User: The target is a tail assembly chaperone: MSDQAQPTLTFNALSKLEKSAAPTPFTFGIGNKVIAFPDPLSLTPEAAEKFMAAMESSKAPTQMIRTWLTAEDADLLLSKLNMRQLGILIRQASEHYQGMLGDAGEGNASTTD
The starting minibinder is: SESMRVLLFLIMDVVILRMLIEEDGPGDPEAREILRRIRRKAKRYLRRRRERGEPPEVTRRIKALARQARRELRSFLNQ

Predicted complex (target, then binder):
């Protein structure tokens, strides 16, 4: 065993750890298409900061969708849904990921704090 | 990563709060519940941060989000 060739953690090992903790994707069917809302924690650090900065400066749900989804999926979604439907969908997608990332298990037990 | 998770979901909750207030008004029970949830999550995180240490920038952003949520609801109630 050689200590010069053994990193503490490899990308393959990190990927296995992530996969075991990753939530199932939230998906929304519209027509013949299925739009996947990516796990916000699966975004690259740069993309996550861009998403958060956009939301901190703008409170518009359309901006959230455009930074969360691909341009194609965002355009389709925003062309088909009214604002009430959009709000419901965003809430469902958000609750899905909050529930699947372990905080909901803790959150269910500590919804009061 | 814990800090990023908390920040991401707080941001999403603030957007949801604004949508509820604009669509259903500040008296909406769900909007009030979302505000309480935002404040509880922020308070719990900030308490834990004192014990564990976190970057000051994340702490500042979480405090700002909690203040923003309170302002959003209060602004509509005063109209």
């Amino acid at each position: 065993m050689s200590d010069q060739a053994q990193p503490t953690l490899t990308f393959n090992a990190l990927s296995k750890l992530e996969k075991s903790a990753a939530p199932t994707p939230f998906t929304f069917g519209i027509g013949n298409k299925v739009i996947a809302f990516p796990d916000p924690l699966s975004l690259t650090p740069e993309a996550a900061e861009k998403f958060m900065a956009a939301m901190e400066s703008s409170k518009a749900p359309t901006q959230m969708i455009r930074t969360w989804l691909t341009a194609e999926d965002a355009d389709l979604l925003l062309s088909k849904l009214n604002m009430r439907q959009l709000g419901i969908l965003i809430r469902q997608a958000s609750e899905h990921y909050q529930g699947m990332l372990g905080d909901a298990g803790e959150g269910n037990a500590s919804t009061t704090d | 990563s814990e800090s990023m998770r908390v920040l991401l979901f707080l941001i999403m909750d603030v957007v949801i709060l604004r949508m509820l207030i604009e669509e259903d008004g500040p008296g909406d029970p769900e909007a009030r519940e979302i505000l309480r949830r935002i404040r509880r999550k922020a308070k719990r995180y900030l308490r834990r941060r004192r014990e564990r240490g976190e970057p000051p920038e994340v702490t500042r952003r979480i405090k700002a989000l909690a203040r923003q949520a309170r302002r959003e609801l209060r602004s509509f109630l005063n109209q």

Model: All structures and binding outcomes here are computed predictions, unconfirmed by measurement.

User: How is binding affected by changing the binder's arginine 18 to alanine?

Model: Negatively, the prediction says. Arg18, on helix 1, rests against the target's Lys59 despite their like charges. With alanine, the binder cannot be placed reliably, suggesting that the long side chain outweighs any repulsion. The starting sequence remains the working design.

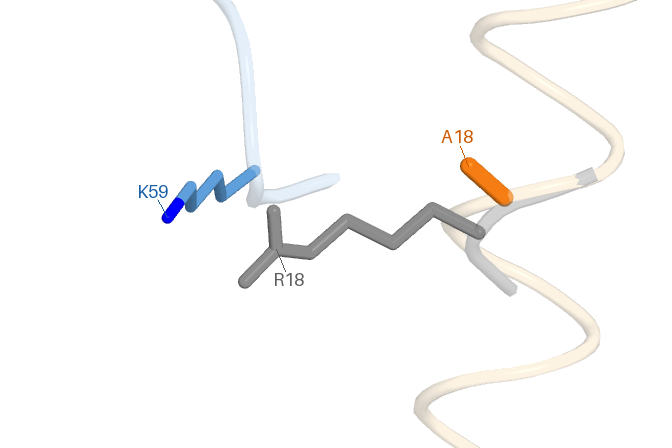
Arginine 18 to alanine near target Lys59, with the old side chain gray, the new one orange and target residues blue. Throughout, dashed lines are the polar contacts of just the one model drawn; the text counts only contacts that most of the models share.

User: Would swapping in the arginine 44 to glutamine variant improve our hit?

Model: No, it's a lateral move in the prediction, and is set aside. Arg44, on helix 2, has no lasting partner, and glutamine only grazes the target's Glu106. Binder Met4 also gains contact with target Glu49, to no evident benefit.

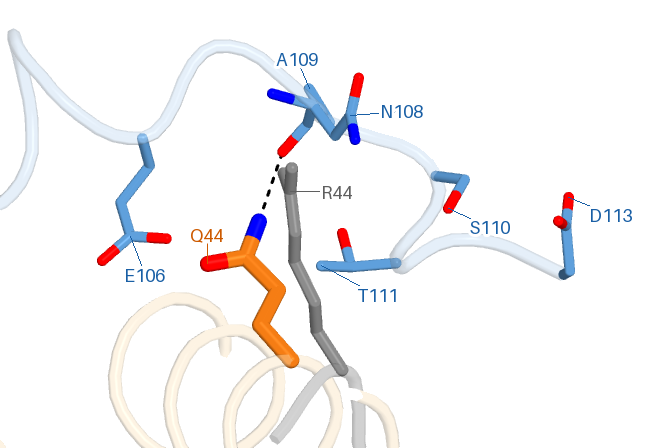
Arginine 44 to glutamine, with target Glu106, Asn108 and Ala109.

User: Would the isoleucine 11 to serine variant bind less well than the working design?

Model: No, it is predicted to bind better, and becomes the working design. On helix 1, Ile11 touches target Met52, Met55 and Glu56, while serine keeps only Met55. Binder Met12 and Val15 gain target Met55 and Ala60 respectively, and binder Arg18 trades target Lys59 for a hydrogen bond to Ser57's backbone. Some other packing is lost, but the smaller residue may let the helix settle better.

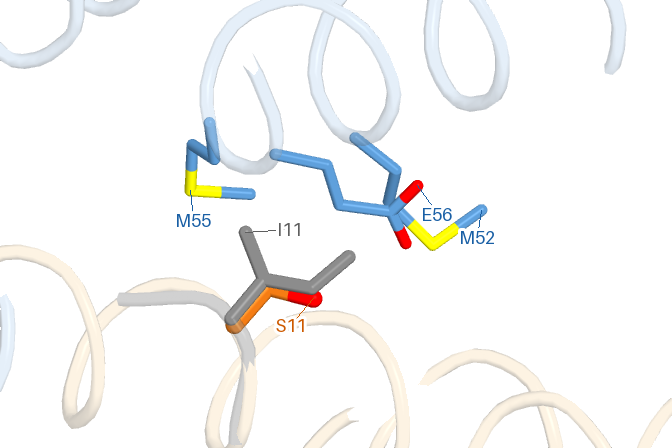
Isoleucine 11 to serine, with target Met52, Met55 and Glu56.

User: Do leucine 8 to arginine and leucine 65 to lysine bring stronger binding?

Model: No, predicted binding weakens sharply, so both are dropped. Leu8 nestles against target Pro40, Phe51 and Met52, while Leu65, on helix 3, only brushes target Glu56. No dependable complex emerges. Burying a charge in that oily patch is the likelier cause, though neither change is isolated.

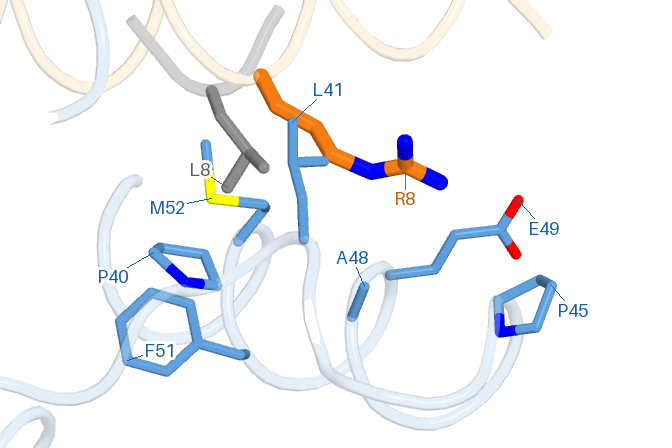
Leucine 8 to arginine, with target Pro40, Phe51 and Met52.

User: Suppose we introduce glutamate 23 to aspartate, lysine 41 to arginine, arginine 44 to tyrosine and leucine 65 to tyrosine. What happens?

Model: Predicted binding changes little, and none is kept. The shorter Asp23 loses a salt bridge to target Arg84, Arg41 preserves the hydrogen bond to target Gln98, and Tyr44 finds no partner. Tyr65 hydrogen-bonds to target Glu56, but binder Arg18 releases target Ser57. Gains and losses may cancel.

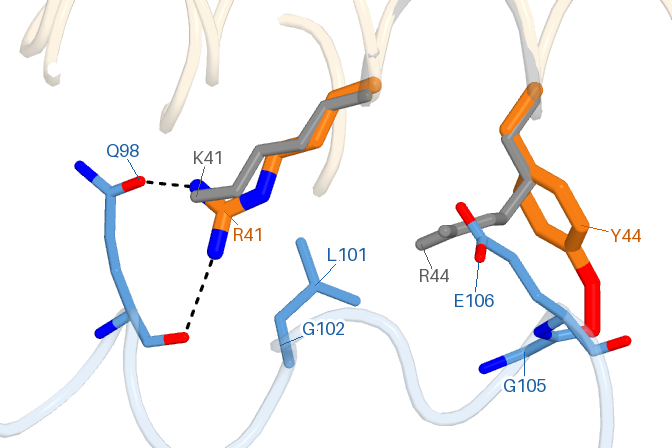
Lysine 41 to arginine and arginine 44 to tyrosine near target Gln98 and Glu106, with the old binder overlaid on the new pose.

User: Is combining arginine 5 to alanine, arginine 40 to lysine and arginine 61 to glutamate an upgrade?

Model: No, a predicted downgrade, so the arginines stay. Arg5 touches target Leu41, Leu101 and the Gln98 backbone, Arg40 has no stable contact, and Arg61, on helix 3, forms salt bridges with target Glu49 and Glu56. The variant's placement is uncertain, but those acids would plausibly repel a glutamate.

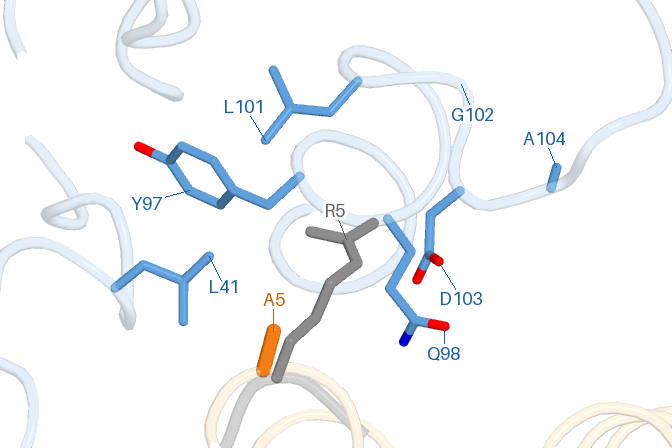
Arginine 5 to alanine, with target Leu41, Gln98 and Leu101.

User: How is binding affected by leucine 7 to valine, aspartate 13 to asparagine and arginine 44 to alanine?

Model: Very negatively, by prediction, and all are discarded. Leu7 lies against target Met52, Asp13 skims target Ser94 and Gln98, and Arg44 is free. The variant has no trustworthy bound structure, and these modest contacts don't explain so large a loss.

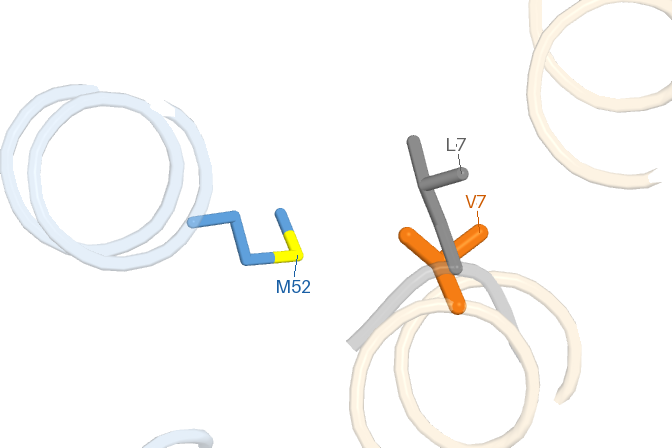
Leucine 7 to valine, with target Met52.

User: Would switching to a variant with valine 6 to isoleucine and arginine 61 to glutamate improve things?

Model: No, it's a predicted setback, and the working design stands. Val6 makes no regular contact, whereas Arg61 pairs with target Glu49 and Glu56. Again the binder cannot be placed with confidence, casting suspicion on the charge reversal.

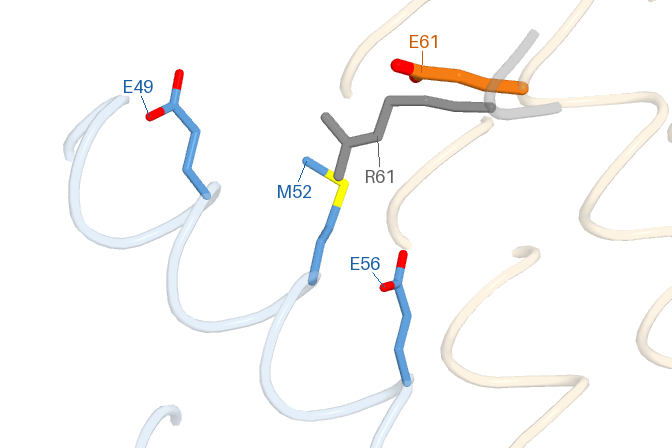
Arginine 61 to glutamate, with target Glu49, Met52 and Glu56.

User: Would arginine 61 to glutamine alone bind less well?

Model: Yes, less well in the prediction, so Arg61 stays. Neutral glutamine loses the salt bridges to target Glu49 and Glu56, and new packing by binder Leu8 and Met19 doesn't compensate. The positive charge itself appears to matter.

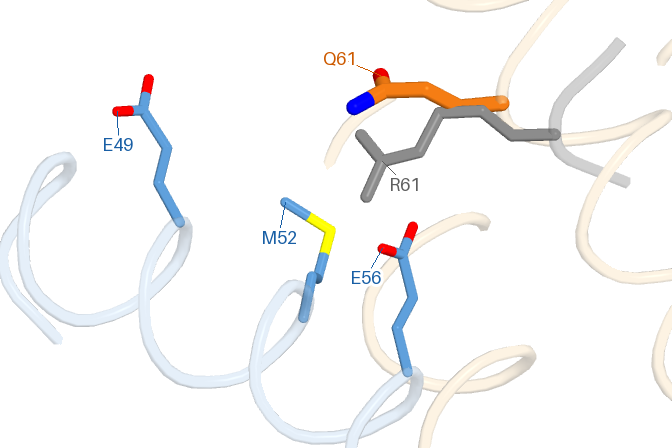
Arginine 61 to glutamine, with target Glu49, Met52 and Glu56.

User: Does arginine 44 to serine strengthen binding?

Model: No, computed binding about matches the working design, which is retained. Neither side chain holds the target. Binder Met4 and Arg5 lose touch with target Met52 and Leu101 respectively, at little apparent cost.

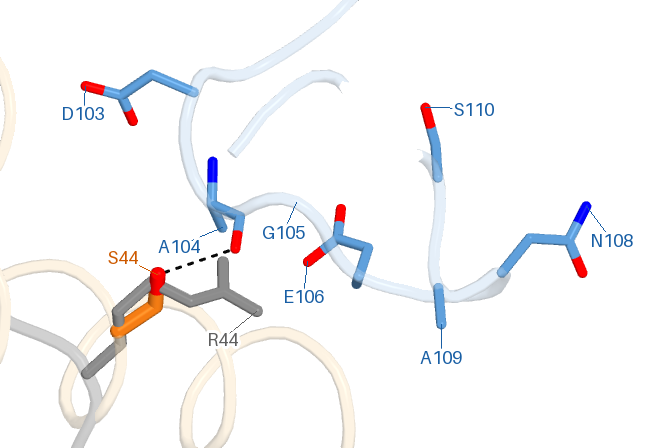
Arginine 44 to serine, with target Asp103, Glu106 and Asn108.

User: Suppose we make arginine 5 to glutamine and arginine 48 to glutamine. What then?

Model: Little change in binding is expected, and neither is adopted. Gln5 keeps target Leu41 but gives up Leu101 and the backbone hydrogen bond to Gln98, so those seem dispensable. Position 48, on helix 2, stays out of contact.

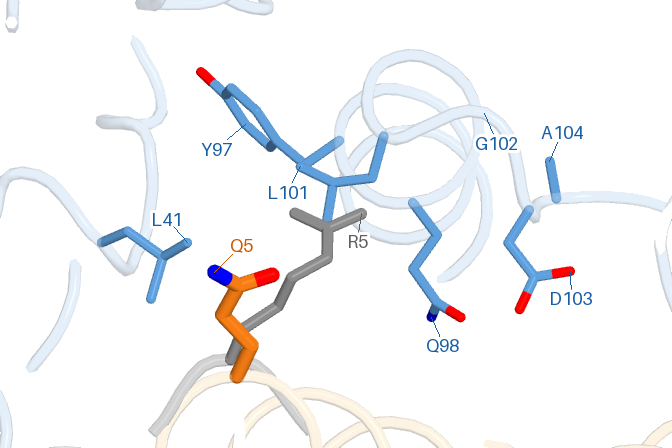
Arginine 5 to glutamine, with target Leu41, Gln98 and Leu101.

User: Is leucine 8 to isoleucine with arginine 18 to lysine an upgrade?

Model: Yes, a predicted upgrade, and both join the working design. Ile8 meets the same target residues as leucine, Pro40, Phe51 and Met52, while Lys18 loses the hydrogen bond to target Ser57. Isoleucine's branching may fit the patch better, but the contacts don't explain the gain.

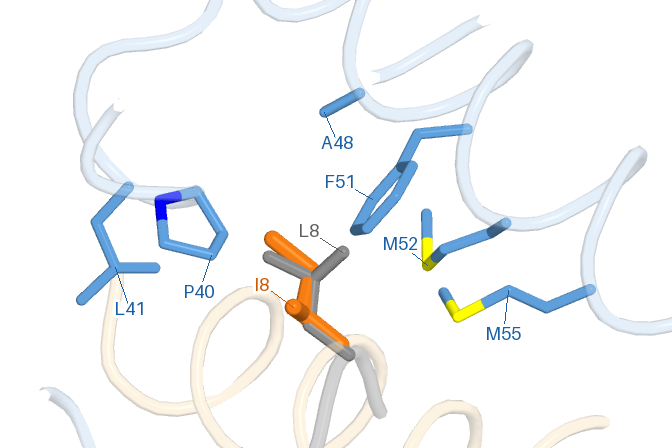
Leucine 8 to isoleucine, with target Pro40, Phe51 and Met52.

User: How do methionine 19 to isoleucine, leucine 20 to isoleucine and glutamate 30 to tyrosine affect binding?

Model: Negatively in the prediction, so none carries forward. Ile19 retains target Pro61 and Gly87, and Ile20 loses a faint touch on target Arg91. On helix 2, Tyr30 replaces a salt bridge to Arg91 with packing and a hydrogen bond to target Glu95. The lost charge pair may be responsible, though this round can't separate the changes.

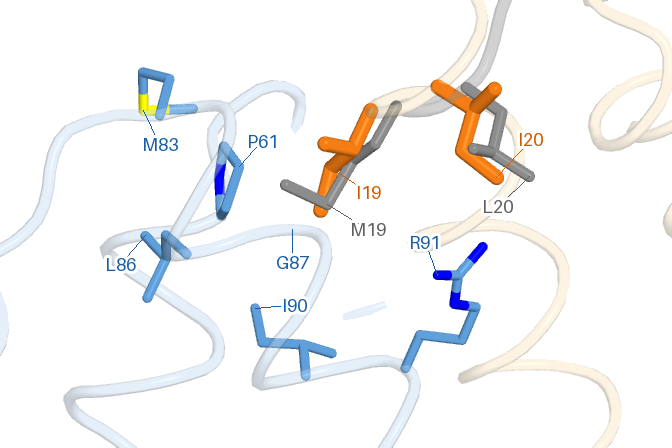
Methionine 19 to isoleucine and leucine 20 to isoleucine, with target Pro61, Gly87 and Arg91.

User: Would moving to the glutamate 22 to asparagine variant improve our hit?

Model: No, it's a predicted sideways step, so Glu22 stays. Neither residue engages the target consistently here, which may be why removing the charge matters little.

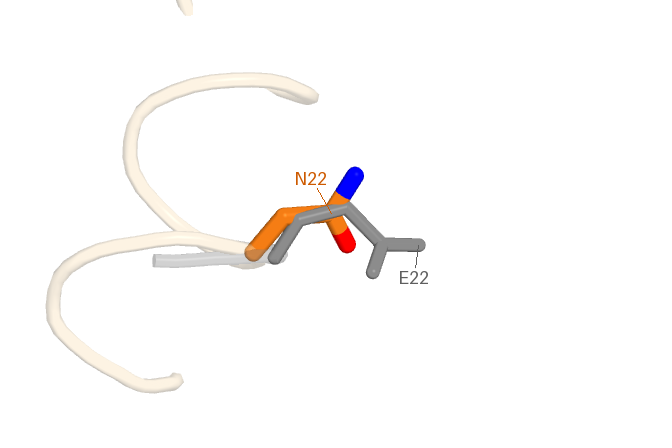
Glutamate 22 to asparagine, with no target residue near enough to draw.

User: Would the arginine 61 to valine variant bind less well?

Model: Yes, far less well by prediction, and it is dropped. Short, nonpolar valine cannot bridge to target Glu49 and Glu56. Helix 1 gains some contacts, but its Phe9 and Met12 lose target Leu101 and Met55 respectively. Again, reach and positive charge seem important at 61.

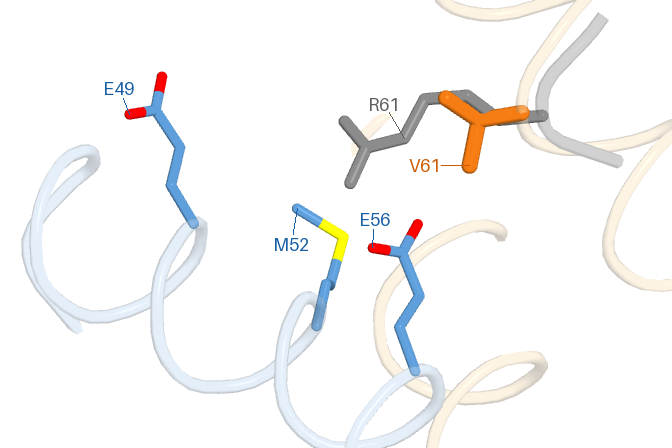
Arginine 61 to valine, with target Glu49, Met52 and Glu56.

User: Do glutamate 30 to aspartate, arginine 49 to valine and glutamate 72 to tyrosine bring stronger binding?

Model: Yes, stronger binding is predicted, and all enter the working design. Asp30 keeps the salt bridge to target Arg91 and now also presses against it. Positions 49 and 72 lack steady contacts before and after. The shorter acid may pair more snugly, but the credit belongs to the set.

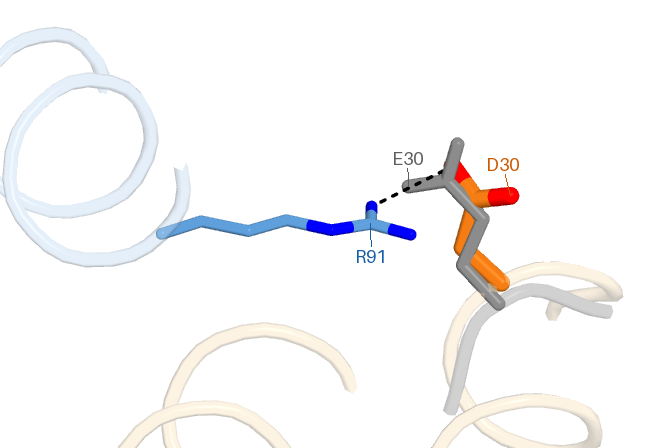
Glutamate 30 to aspartate, with target Arg91.

User: Suppose we introduce methionine 12 to histidine, aspartate 13 to threonine, leucine 20 to alanine and glutamate 23 to aspartate. What follows?

Model: Binding is expected to weaken greatly, so none is kept. Met12 fills a largely hydrophobic target pocket of Phe51, Met55, Met64, Trp68 and Ser94. Asp13 hydrogen-bonds to target Gln98, Leu20 grazes target Arg91, and Glu23 pairs with target Arg84. No convincing complex results. Polar histidine may suit the pocket poorly, though the other changes could contribute.

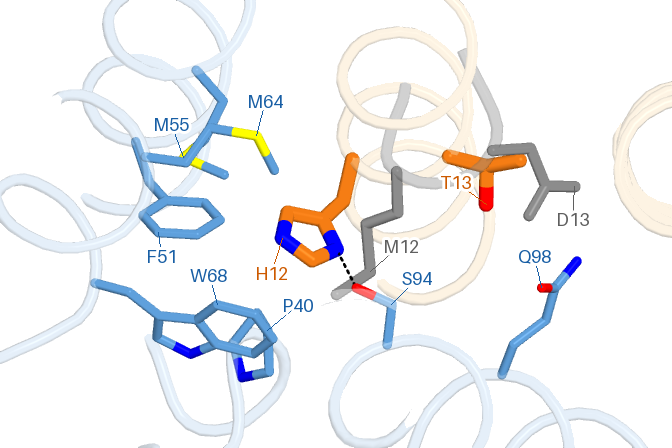
Methionine 12 to histidine and aspartate 13 to threonine, with target Phe51, Trp68 and Gln98.

User: Is combining serine 3 to alanine, methionine 12 to isoleucine, valine 15 to alanine and aspartate 24 to asparagine an upgrade?

Model: Yes, a predicted upgrade, and the new working design. Ile12 keeps target Phe51, Met55 and Trp68 but leaves Met64 and Ser94. Ala15 keeps target Met55 and Met64 but leaves Ala60. Asn24 loses a salt bridge to target Arg84, and position 3 remains free. Meanwhile, binder Ile16 reaches target Ile90, and binder Lys18 bonds to the backbone of target Glu56. Smaller nonpolar side chains may reseat the helix, though no change is isolated.

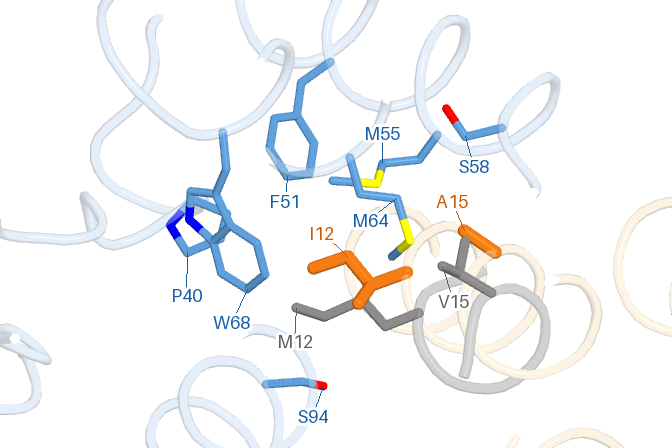
Methionine 12 to isoleucine and valine 15 to alanine, with target Phe51, Met55, Met64 and Trp68.

User: Which design is best overall, and what does this target want?

Model: That working design, predicted to bind far better than the start through a confidently modelled interface: SEAMRVLIFLSIDVAILKMLIEENGPGDPDAREILRRIRRKAKRYLRRVRERGEPPEVTRRIKALARQARRYLRSFLNQ

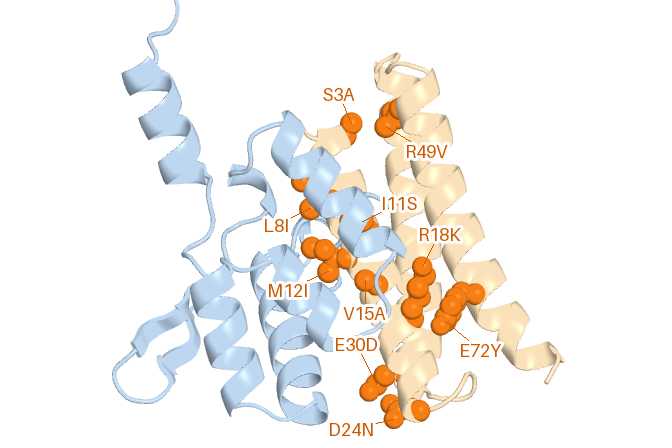
The final complex, with the target pale blue, the binder pale orange and side chains that differ from the start as orange spheres.

The predictions favor a nonpolar face on helix 1: isoleucines at 8 and 12 against the target's patch around Phe51, Phe9 against its Tyr97, and Ile16 and Met19 near its Arg91. Small residues suit 11 and possibly 15, while 18 seems to prefer a long, positive one.

Around that face, they favor complementary charges: Arg61 facing the target's Glu49 and Glu56, and probably an acid at 30 facing its Arg91. Positions 22 and 44 tolerate substitution. They argue against replacing Arg61, trimming 18 to alanine and, less certainly because those changes come in groups, putting charged or polar residues at 8 or 12.